Client: A leucine on one of the target's helices sits in the middle of this site, ringed by binder side chains. The target is cysteine dioxygenase from Dermacoccaceae, and its partner is an 81-residue minibinder.

Target sequence: MSLAPALRSSTALTPRQLLSITHLFADEPRLKSFTDADGDDSGRRWYQLARTSRVQVWGIYWPAGSATGWHDHGDASGAFLTVSGTLTEHWWRSGEQVRQQRPGVGRPFTAAHIHDVRNTSSEPAISVHAYSPVLDVMTRYALRDGELWVTGTDRDGDDW

Starting binder: MSEELRKELEKLSKKLNEEEKKIYFKRLKKAEEWAKEFIGSGERYEAPILFLVQVEVILDSFFVFKGLLTKEEVEKIDSKV

The two are predicted to dock like this:
């Protein structure tokens, strides 16, 4: 018998369980330098720290002023933990909500969650993110006239 | 954690250098502590699943990325319990 029957690939983890997983990586040595990491034009960098049949874990570096843009996670629930610096999460719940995420503060969320994570401070930030099931598709949005409008989708392996 | 699983995890640790071992065992200990918190919060059915998922993630991060184990081999660890 393998680990897979006990975990069953169709059973997603809850946001609280995913938050626990982000804490496992709070002291990950790869978070000390993102020089060799994948990245985008904003200067954000990331490592995939783990990927199993049901859980994906990322470490992300956020230069000052960087942001994801508004997006969701398809069928995946998630959590992210701010390890250093401060992030500001904007999320959608009958309108825009905003909260700062200081080091040590985690943010679990369900699949319905649409958010934009920003580093609005003058210092870089680092975070750990966990998702279950493994990310497949993400919808992107633009905020226009007080509403979110779909602008595109990304698939597994695209820029997240 | 069962004795069989603990023995397998210790055997795998021999593939790690001393700095890696410290983090590896720290994470395993934390995984067990988090699972106990779920029992205390009334989420007893989820605690064993959480622990095993955390073990899988830890093994993936230390061994699969480096090519020391396949994903299939990591998934077989629970057959040792």
């Amino acid at each position: 018998m393998s680990l897979a029957p006990a975990l069953r690939s169709s059973t997603a983890l809850t946001p609280r369980q995913l938050l626990s997983i982000t804490h496992l990586f709070a002291d990950e040595p790869r978070l000390k330098s993102f020089t060799d990491a994948d990245g985008d034009d904003s200067g954000r960098r990331w490592y995939q720290l783990a990927r199993t049949s049901r859980v994906q874990v990322w470490g992300i570096y956020w230069p000052a002023g960087s942001a994801t843009g508004w997006h969701d996670h398809g069928d995946a629930s998630g959590a992210f933990l701010t390890v250093s610096g401060t992030l500001t999460e904007h999320w959608w719940r009958s309108g825009e909500q905003v909260r700062q995420q200081r080091p040590g503060v985690g943010r679990p969320f369900t699949a319905a969650h649409i958010h934009d994570v920003r580093n609005t401070s003058s210092e870089p930030a680092i975070s750990v993110h966990a998702y279950s099931p493994v990310l497949d598709v993400m919808t992107r949005y633009a905020l226009r006239d007080g509403e979110l409008w779909v602008t595109g989708t990304d698939r597994d392996g695209d820029d997240w | 954690m069962s004795e069989e699983l603990r023995k397998e995890l210790e055997k795998l640790s021999k593939k790690l250098n001393e700095e890696e071992k410290k983090i590896y065992f720290k994470r395993l200990k934390k995984a067990e502590e988090w699972a106990k918190e779920f029992i205390g919060s009334g989420e007893r059915y989820e605690a064993p699943i959480l622990f095993l998922v955390q073990v899988e993630v830890i093994l993936d991060s230390f061994f699969v990325f480096k090519g020391l184990l396949t994903k299939e081999e990591v998934e077989k660890i629970d057959s040792k319990v």

Consultant: That is the target's Leu24, which lies against binder helices 2 and 3. Every structure and outcome here is computed, so each is a plausible estimate rather than a measurement. Each variant is built on and compared with the reference, the best binder up to that point.

Client: What does p.Ser61Ile do, in binder helix 3?

Consultant: It makes a far poorer predicted binder. Ser61 rests against the target's Phe25, whereas the variant cannot be placed reliably on the target. A branched side chain may be too bulky for this spot.

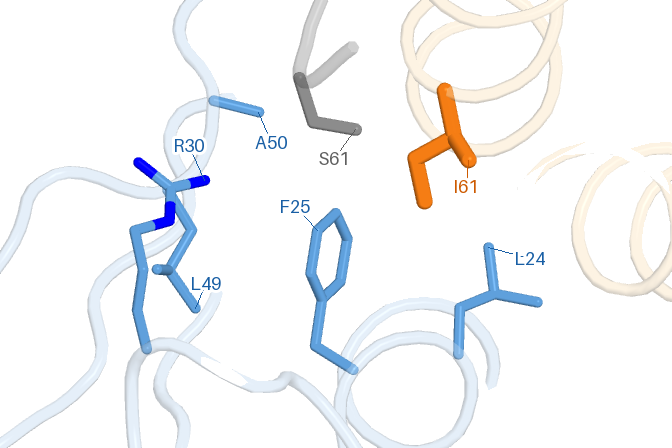
The p.Ser61Ile variant is overlaid on the reference pose near target Phe25, Arg30 and Leu49, with the old side chain gray, the new one orange and target residues blue. In every panel, a dashed line is a polar contact in that particular model; the discussion ignores those that don't recur across predictions.

Client: And p.Arg27Phe in helix 2, with p.Leu50Ile in helix 3?

Consultant: The pair is predicted to bind far more weakly. Binder Arg27 hydrogen-bonds to the target's Leu24 backbone, lies against Phe25 and forms salt bridges with Asp27 and Glu28, while binder Leu50 meets target Gln17. The variant has no dependable binding arrangement. Phenylalanine offers neither arginine's charge nor its hydrogen bonds, which makes it the likelier cause, though the mutations are not separated.

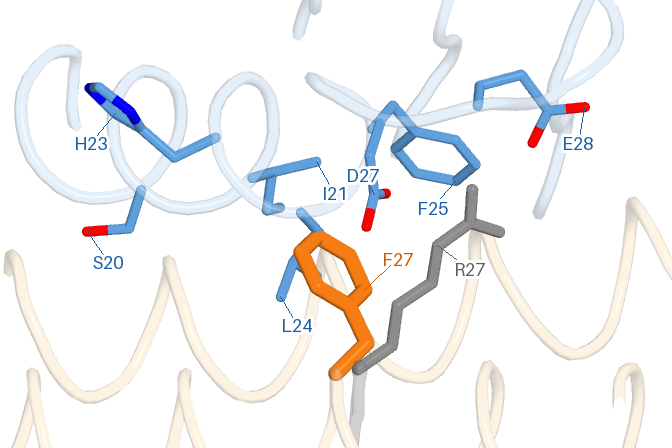
The variant with p.Arg27Phe is overlaid on the reference pose near target Leu24, Phe25, Asp27 and Glu28.

Client: What about p.Leu52Tyr in helix 3 and p.Glu75Asp in helix 4?

Consultant: Predicted binding is about the same, so neither is kept. Binder Leu52 nestles against the target's Leu3 and Leu7, and binder Glu75 only grazes target Ser53. Neither replacement holds a steady contact, so those leucine contacts seem dispensable in this setting.

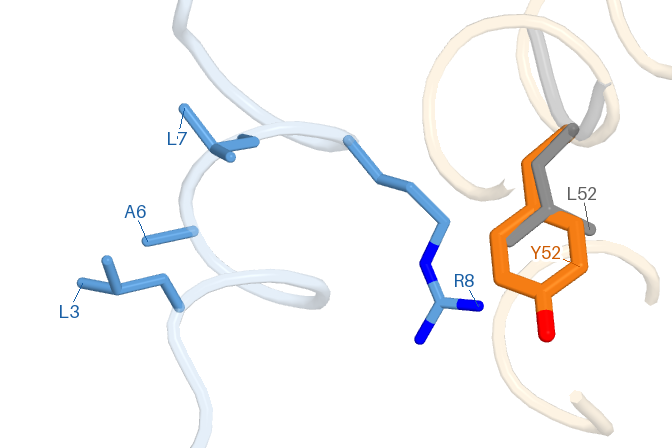
The mutation p.Leu52Tyr is shown with target Leu3, Ala6 and Leu7.

Client: How do p.Ala31Met in helix 2 and p.Asp78Trp in helix 4 fare?

Consultant: They underperform in silico. Binder position 31 just brushes target Leu24 either way, while position 78 trades faint contact with target Ser2, Leu3 and Ala4 for faint contact with Arg54. Binder Glu46 gains a backbone hydrogen bond to target Gln17, but binder Arg27 loses its salt bridge to target Asp27. The added bulk apparently buys no useful packing.

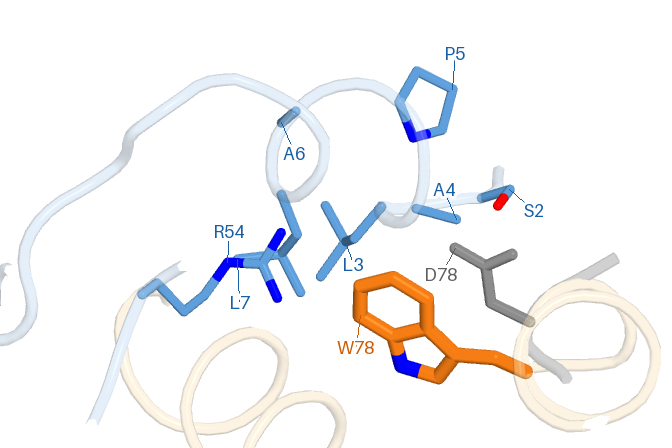
The mutation p.Asp78Trp is shown with target Ser2 through Leu7 and Arg54.

Client: Suppose we combine p.Arg27Val, p.Leu52Phe and, in helix 4, p.Lys71Arg?

Consultant: That is a far poorer predicted binder, with no trustworthy placement. The mutations affect the binder's Leu52 packing, its Lys71 hydrogen bond to the target's Arg51 backbone, and its Arg27 salt bridges, which valine cannot form. Both variants lacking Arg27 fall sharply, suggesting that it matters, although neither changes it alone.

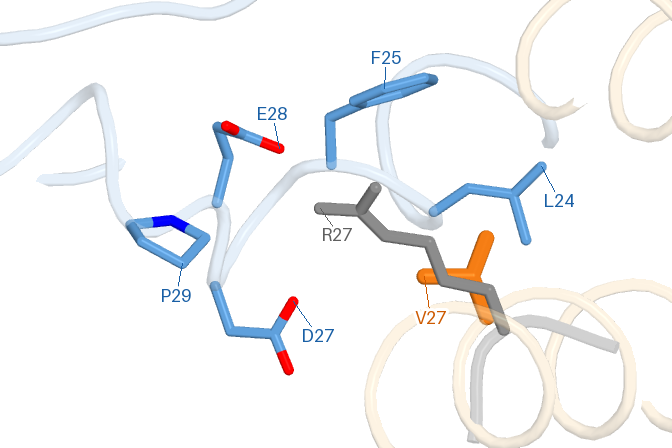
The variant with p.Arg27Val is overlaid on the reference pose beside target Leu24, Phe25, Asp27 and Glu28.

Client: What happens with p.Ile23Leu, in helix 2?

Consultant: It performs about equally in silico and is not kept. Either isomer covers the target's Pro29, as suits two similar hydrophobic side chains. Binder Glu46 adds a backbone hydrogen bond to target Gln17, and binder Leu50 reaches target Ser20, without evident benefit.

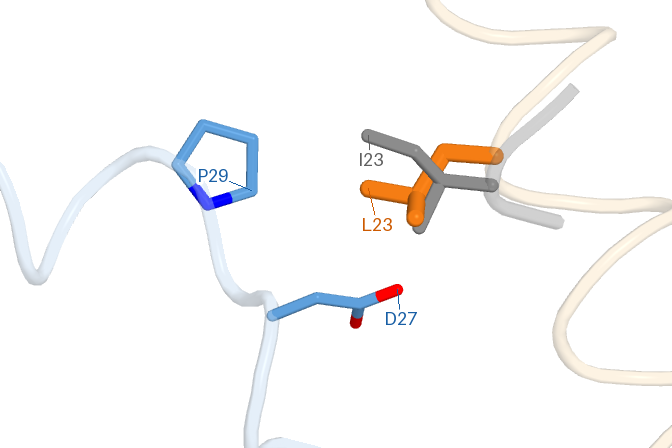
The mutation p.Ile23Leu is shown beside target Asp27 and Pro29.

Client: And p.Glu43Val, in the loop between helices 2 and 3?

Consultant: Predicted binding is essentially unchanged, and the starting binder remains the reference. Glu43 forms a salt bridge with the target's Arg16, which valine hardly reaches. That bridge may be worth little, as is common when water competes for both charges.

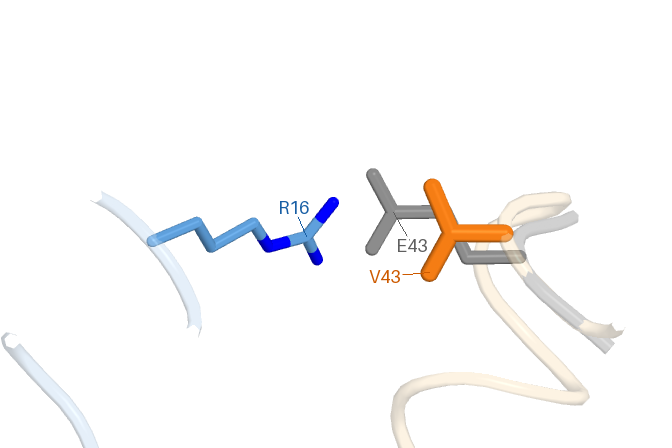
The mutation p.Glu43Val is shown beside target Arg16.

Client: What does p.Trp34Ile do, in helix 2?

Consultant: It is predicted to bind more tightly and becomes the reference. Tryptophan lies against the target's Ser20 and His23; isoleucine keeps Ser20 and exchanges His23 for Leu24. Hydrophobic contact with that central leucine plausibly counts for more than side-chain size.

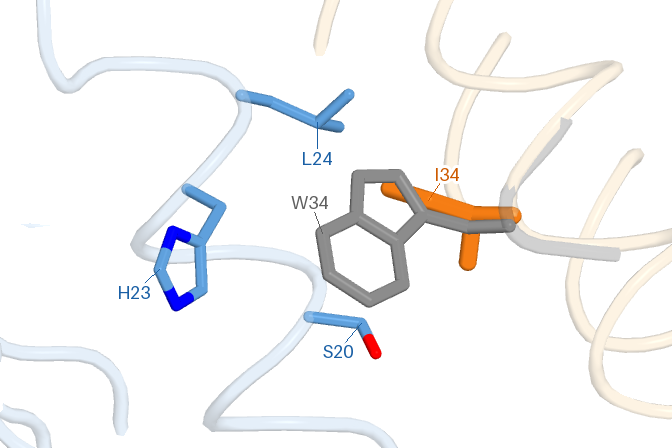
The mutation p.Trp34Ile is shown with target Ser20, His23 and Leu24.

Client: How about p.Phe38Tyr, a helical turn further on, with p.Asp78Leu?

Consultant: This variant outperforms the reference in silico, and both mutations carry forward. Tyr38 preserves the ring's packing against target Arg16 and Gln17, adding hydrogen bonds to their backbones and to Ser20. Leu78 settles against target Leu7, where aspartate has no stable contact. Binder Ile49 and Leu52 also pick up target Ala6 and Leu3, respectively. The hydroxyl, the added hydrophobic cover or both could be responsible.

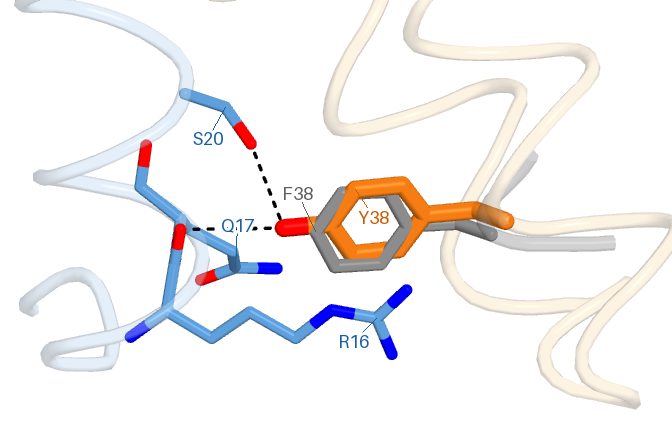
The mutation p.Phe38Tyr is shown with target Arg16, Gln17 and Ser20.

Client: What if that position then takes p.Tyr38Lys?

Consultant: The variant is predicted to bind more weakly, so tyrosine stays. Lysine maintains none of the ring's contacts, and binder Ser41 and Glu43 both lose their bonds to target Arg16. New contacts between binder Lys30 and target His23 do not compensate. A flexible, positive side chain probably suits the neighborhood of an arginine less well than an aromatic ring does.

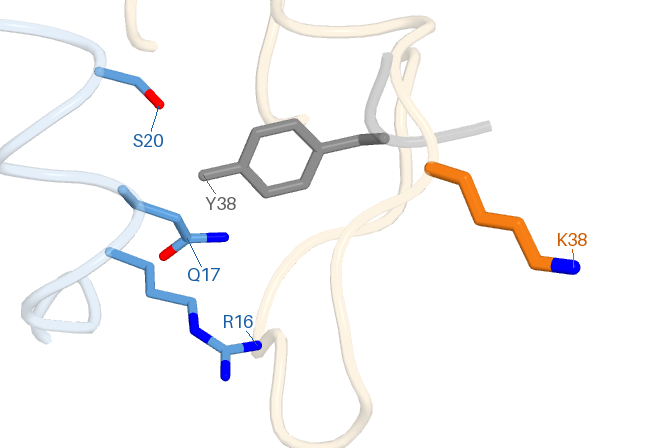
The mutation p.Tyr38Lys is shown with target Arg16, Gln17 and Ser20.

Client: What comes of p.Ile34Phe, p.Ile49Glu in helix 3 and p.Val81Ile at the C-terminus?

Consultant: They give a comparable predicted binder and are not kept. Phe34 touches target Ser20 and Leu24, as isoleucine does, plus His23, consistent with Leu24 being the useful contact. Glu49 still meets target Ala6, while Ile81 loses valine's glancing contact with target Ser2 and Leu3. Binder Arg44 and Tyr45 gain contacts around target Thr11, but the hydrogen bonds from binder Tyr38 to target Ser20 and binder Ser41 to target Arg16 disappear.

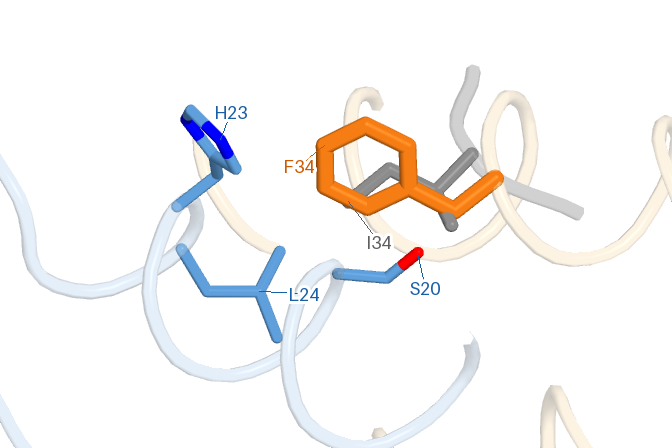
The mutation p.Ile34Phe is shown with target Ser20, His23 and Leu24.

Client: And p.Ala31Glu together with p.Leu52Ala?

Consultant: That is a poorer predicted binder. Glu31 only skims target Leu24, like alanine, and Ala52 still touches target Leu3 and Leu7. Some contacts appear elsewhere, but binder Ser41, Ile49 and Asp60 let go of target Arg16, Ala6 and Thr52, respectively. A charge near a leucine or thinner packing could hurt; the contacts do not settle which.

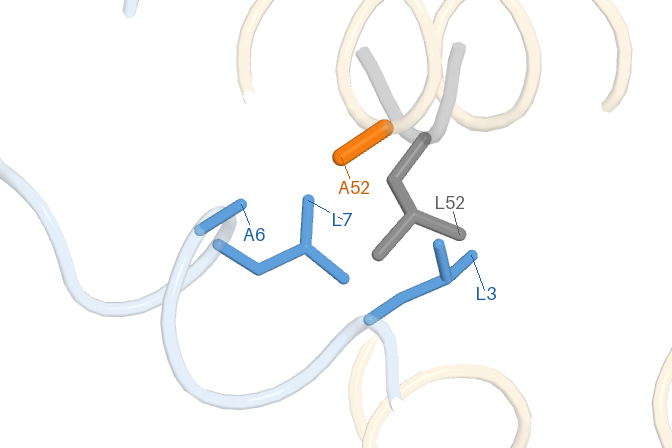
The mutation p.Leu52Ala is shown with target Leu3, Ala6 and Leu7.

Client: What does p.Ile49Glu do by itself?

Consultant: It roughly matches the reference in silico, so isoleucine stays. Both residues lean on target Ala6, glutamate presumably through its carbon stem. Binder Arg44 and Tyr45 gain contacts along target Thr11 and Leu13, while binder Ser41 loses its hydrogen bond to target Arg16. Position 49 seems to tolerate a charge.

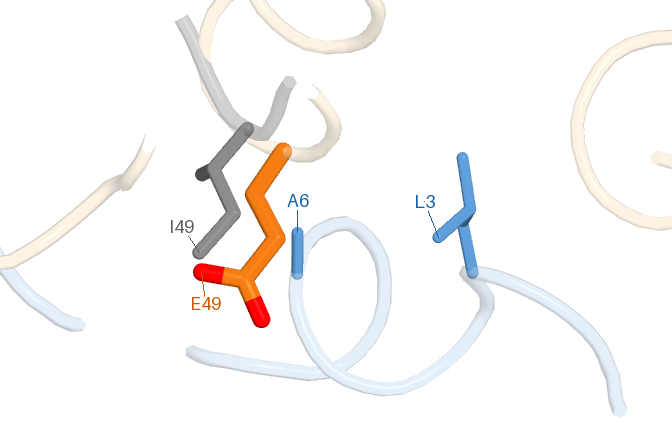
The mutation p.Ile49Glu is shown with target Leu3 and Ala6.

Client: How about p.Glu37Ile in helix 2, with p.Glu43Asp and p.Glu46Tyr in the following loop?

Consultant: The combination underperforms in silico. Binder Glu37 and Glu46 lightly touch target Arg16 and Gln17, respectively, and binder Glu43 makes its salt bridge; none of the replacements stays in contact. Binder Ile34 also loses target Leu24 and binder Ser41 loses target Arg16, though binder Lys30 gains target His23. Since valine at 43 is tolerated, the missing salt bridge alone is an unlikely explanation.

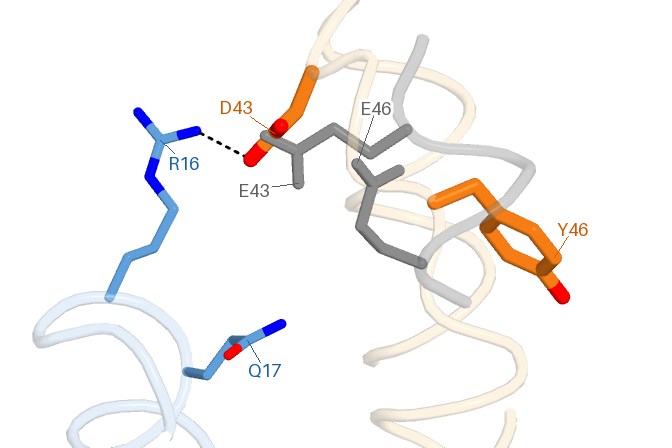
The mutations p.Glu46Tyr and p.Glu43Asp are shown with target Arg16 and Gln17.

Client: What about p.Ile23Tyr, with p.Glu56Ser and p.Asp60Glu in helix 3?

Consultant: That variant is predicted to bind far more weakly. Tyr23 still covers target Pro29, and Ser56 swaps packing against target Thr52 for a hydrogen bond to Arg54. Glu60 keeps target Thr52 but bonds to Ser53 instead of the Arg51 backbone. Despite some new packing, binder Arg27 and Tyr38 lose hydrogen bonds to the backbones of target Leu24 and Arg16, and binder Ile34 leaves target Ser20. The longer acid may shift the whole binder, but its effect is not isolated.

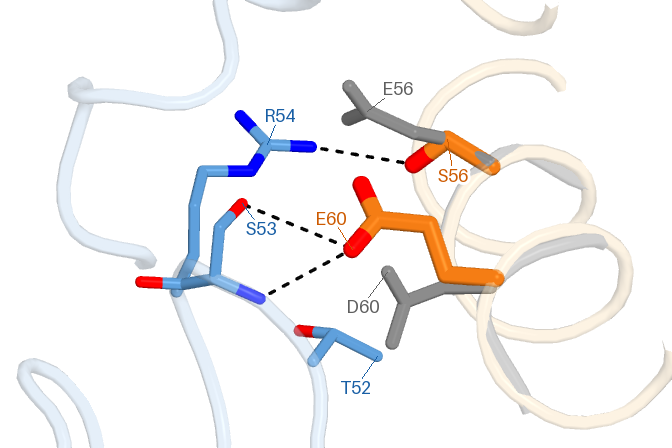
The mutations p.Asp60Glu and p.Glu56Ser are shown near target Thr52, Ser53 and Arg54, with the reference binder overlaid on the variant's pose.

Client: And p.Tyr38Phe with the loop mutations p.Arg44Pro and p.Phe65Met?

Consultant: This is a better predicted binder and becomes the reference. Phe38 gives up tyrosine's hydrogen bonds but still lies against target Arg16 and Gln17. Pro44 fits against target Thr11 and Thr14, where arginine has no lasting contact. Met65 rests on target Gln48 and Ala50, whereas phenylalanine merely brushes Arg30.

Binder Glu43 and Tyr45 gain hydrogen bonds to target Thr14 and the Thr11 backbone, and binder Lys30 reaches target His23, while binder Ser41 releases target Arg16. Proline may steady the loop, and flexible methionine may fit the target's strand better, but no single mutation can take the credit.

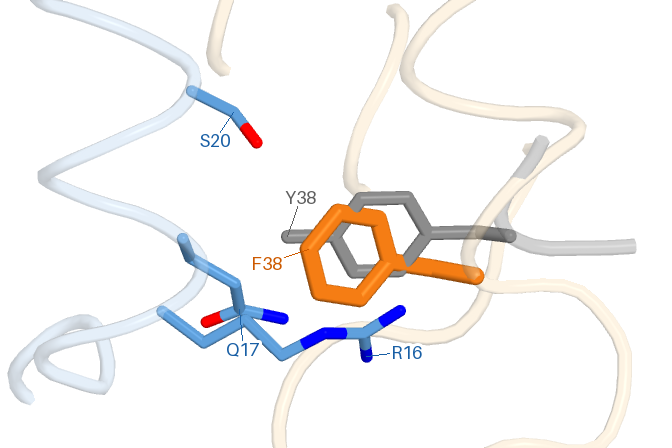
The mutation p.Tyr38Phe is shown with target Arg16, Gln17 and Ser20.

Client: Which design comes out best overall?

Consultant: That latest reference, with this sequence: MSEELRKELEKLSKKLNEEEKKIYFKRLKKAEEIAKEFIGSGEPYEAPILFLVQVEVILDSFFVMKGLLTKEEVEKILSKV

It carries p.Trp34Ile, p.Arg44Pro, p.Phe65Met and p.Asp78Leu, with position 38 back at phenylalanine. It is predicted to bind far more tightly than the start, and its interface is modelled with confidence.

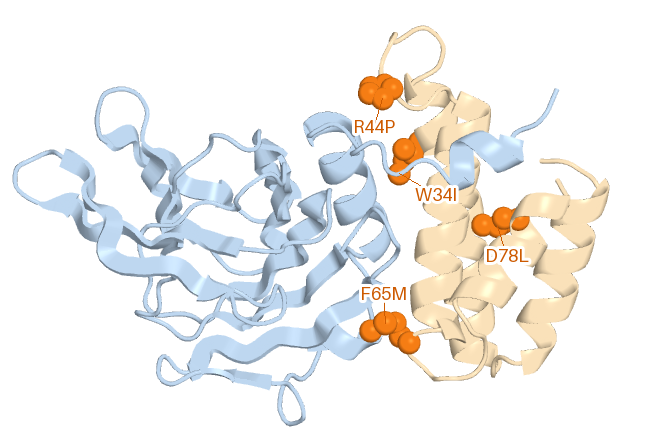
The whole final complex shows the target in pale blue and the binder in pale orange, with side chains that differ from the start as orange spheres.

Client: So what does this target want from a binder?

Consultant: On binder helix 2, the predictions favor arginine at 27 facing target Asp27 and Glu28, a hydrophobic residue at 34 that reaches target Leu24, and an aromatic ring at 38 against target Arg16 and Gln17. On helix 3, they favor a small serine at 61 beside target Phe25, and probably aspartate at 60, which joins binder Lys71 in holding the target's Arg51 backbone. Around the edges, binder Pro44, Met65 and Leu78 add nonpolar packing, though each is supported only in combination.

The predictions disfavor isoleucine at 61 and lysine at 38, and prefer isoleucine to tryptophan at 34. Less directly, they argue against replacing Arg27 or changing Glu56 and Asp60 together. Binder positions 23, 43 and 49 look more forgiving, accepting leucine, valine and glutamate, respectively.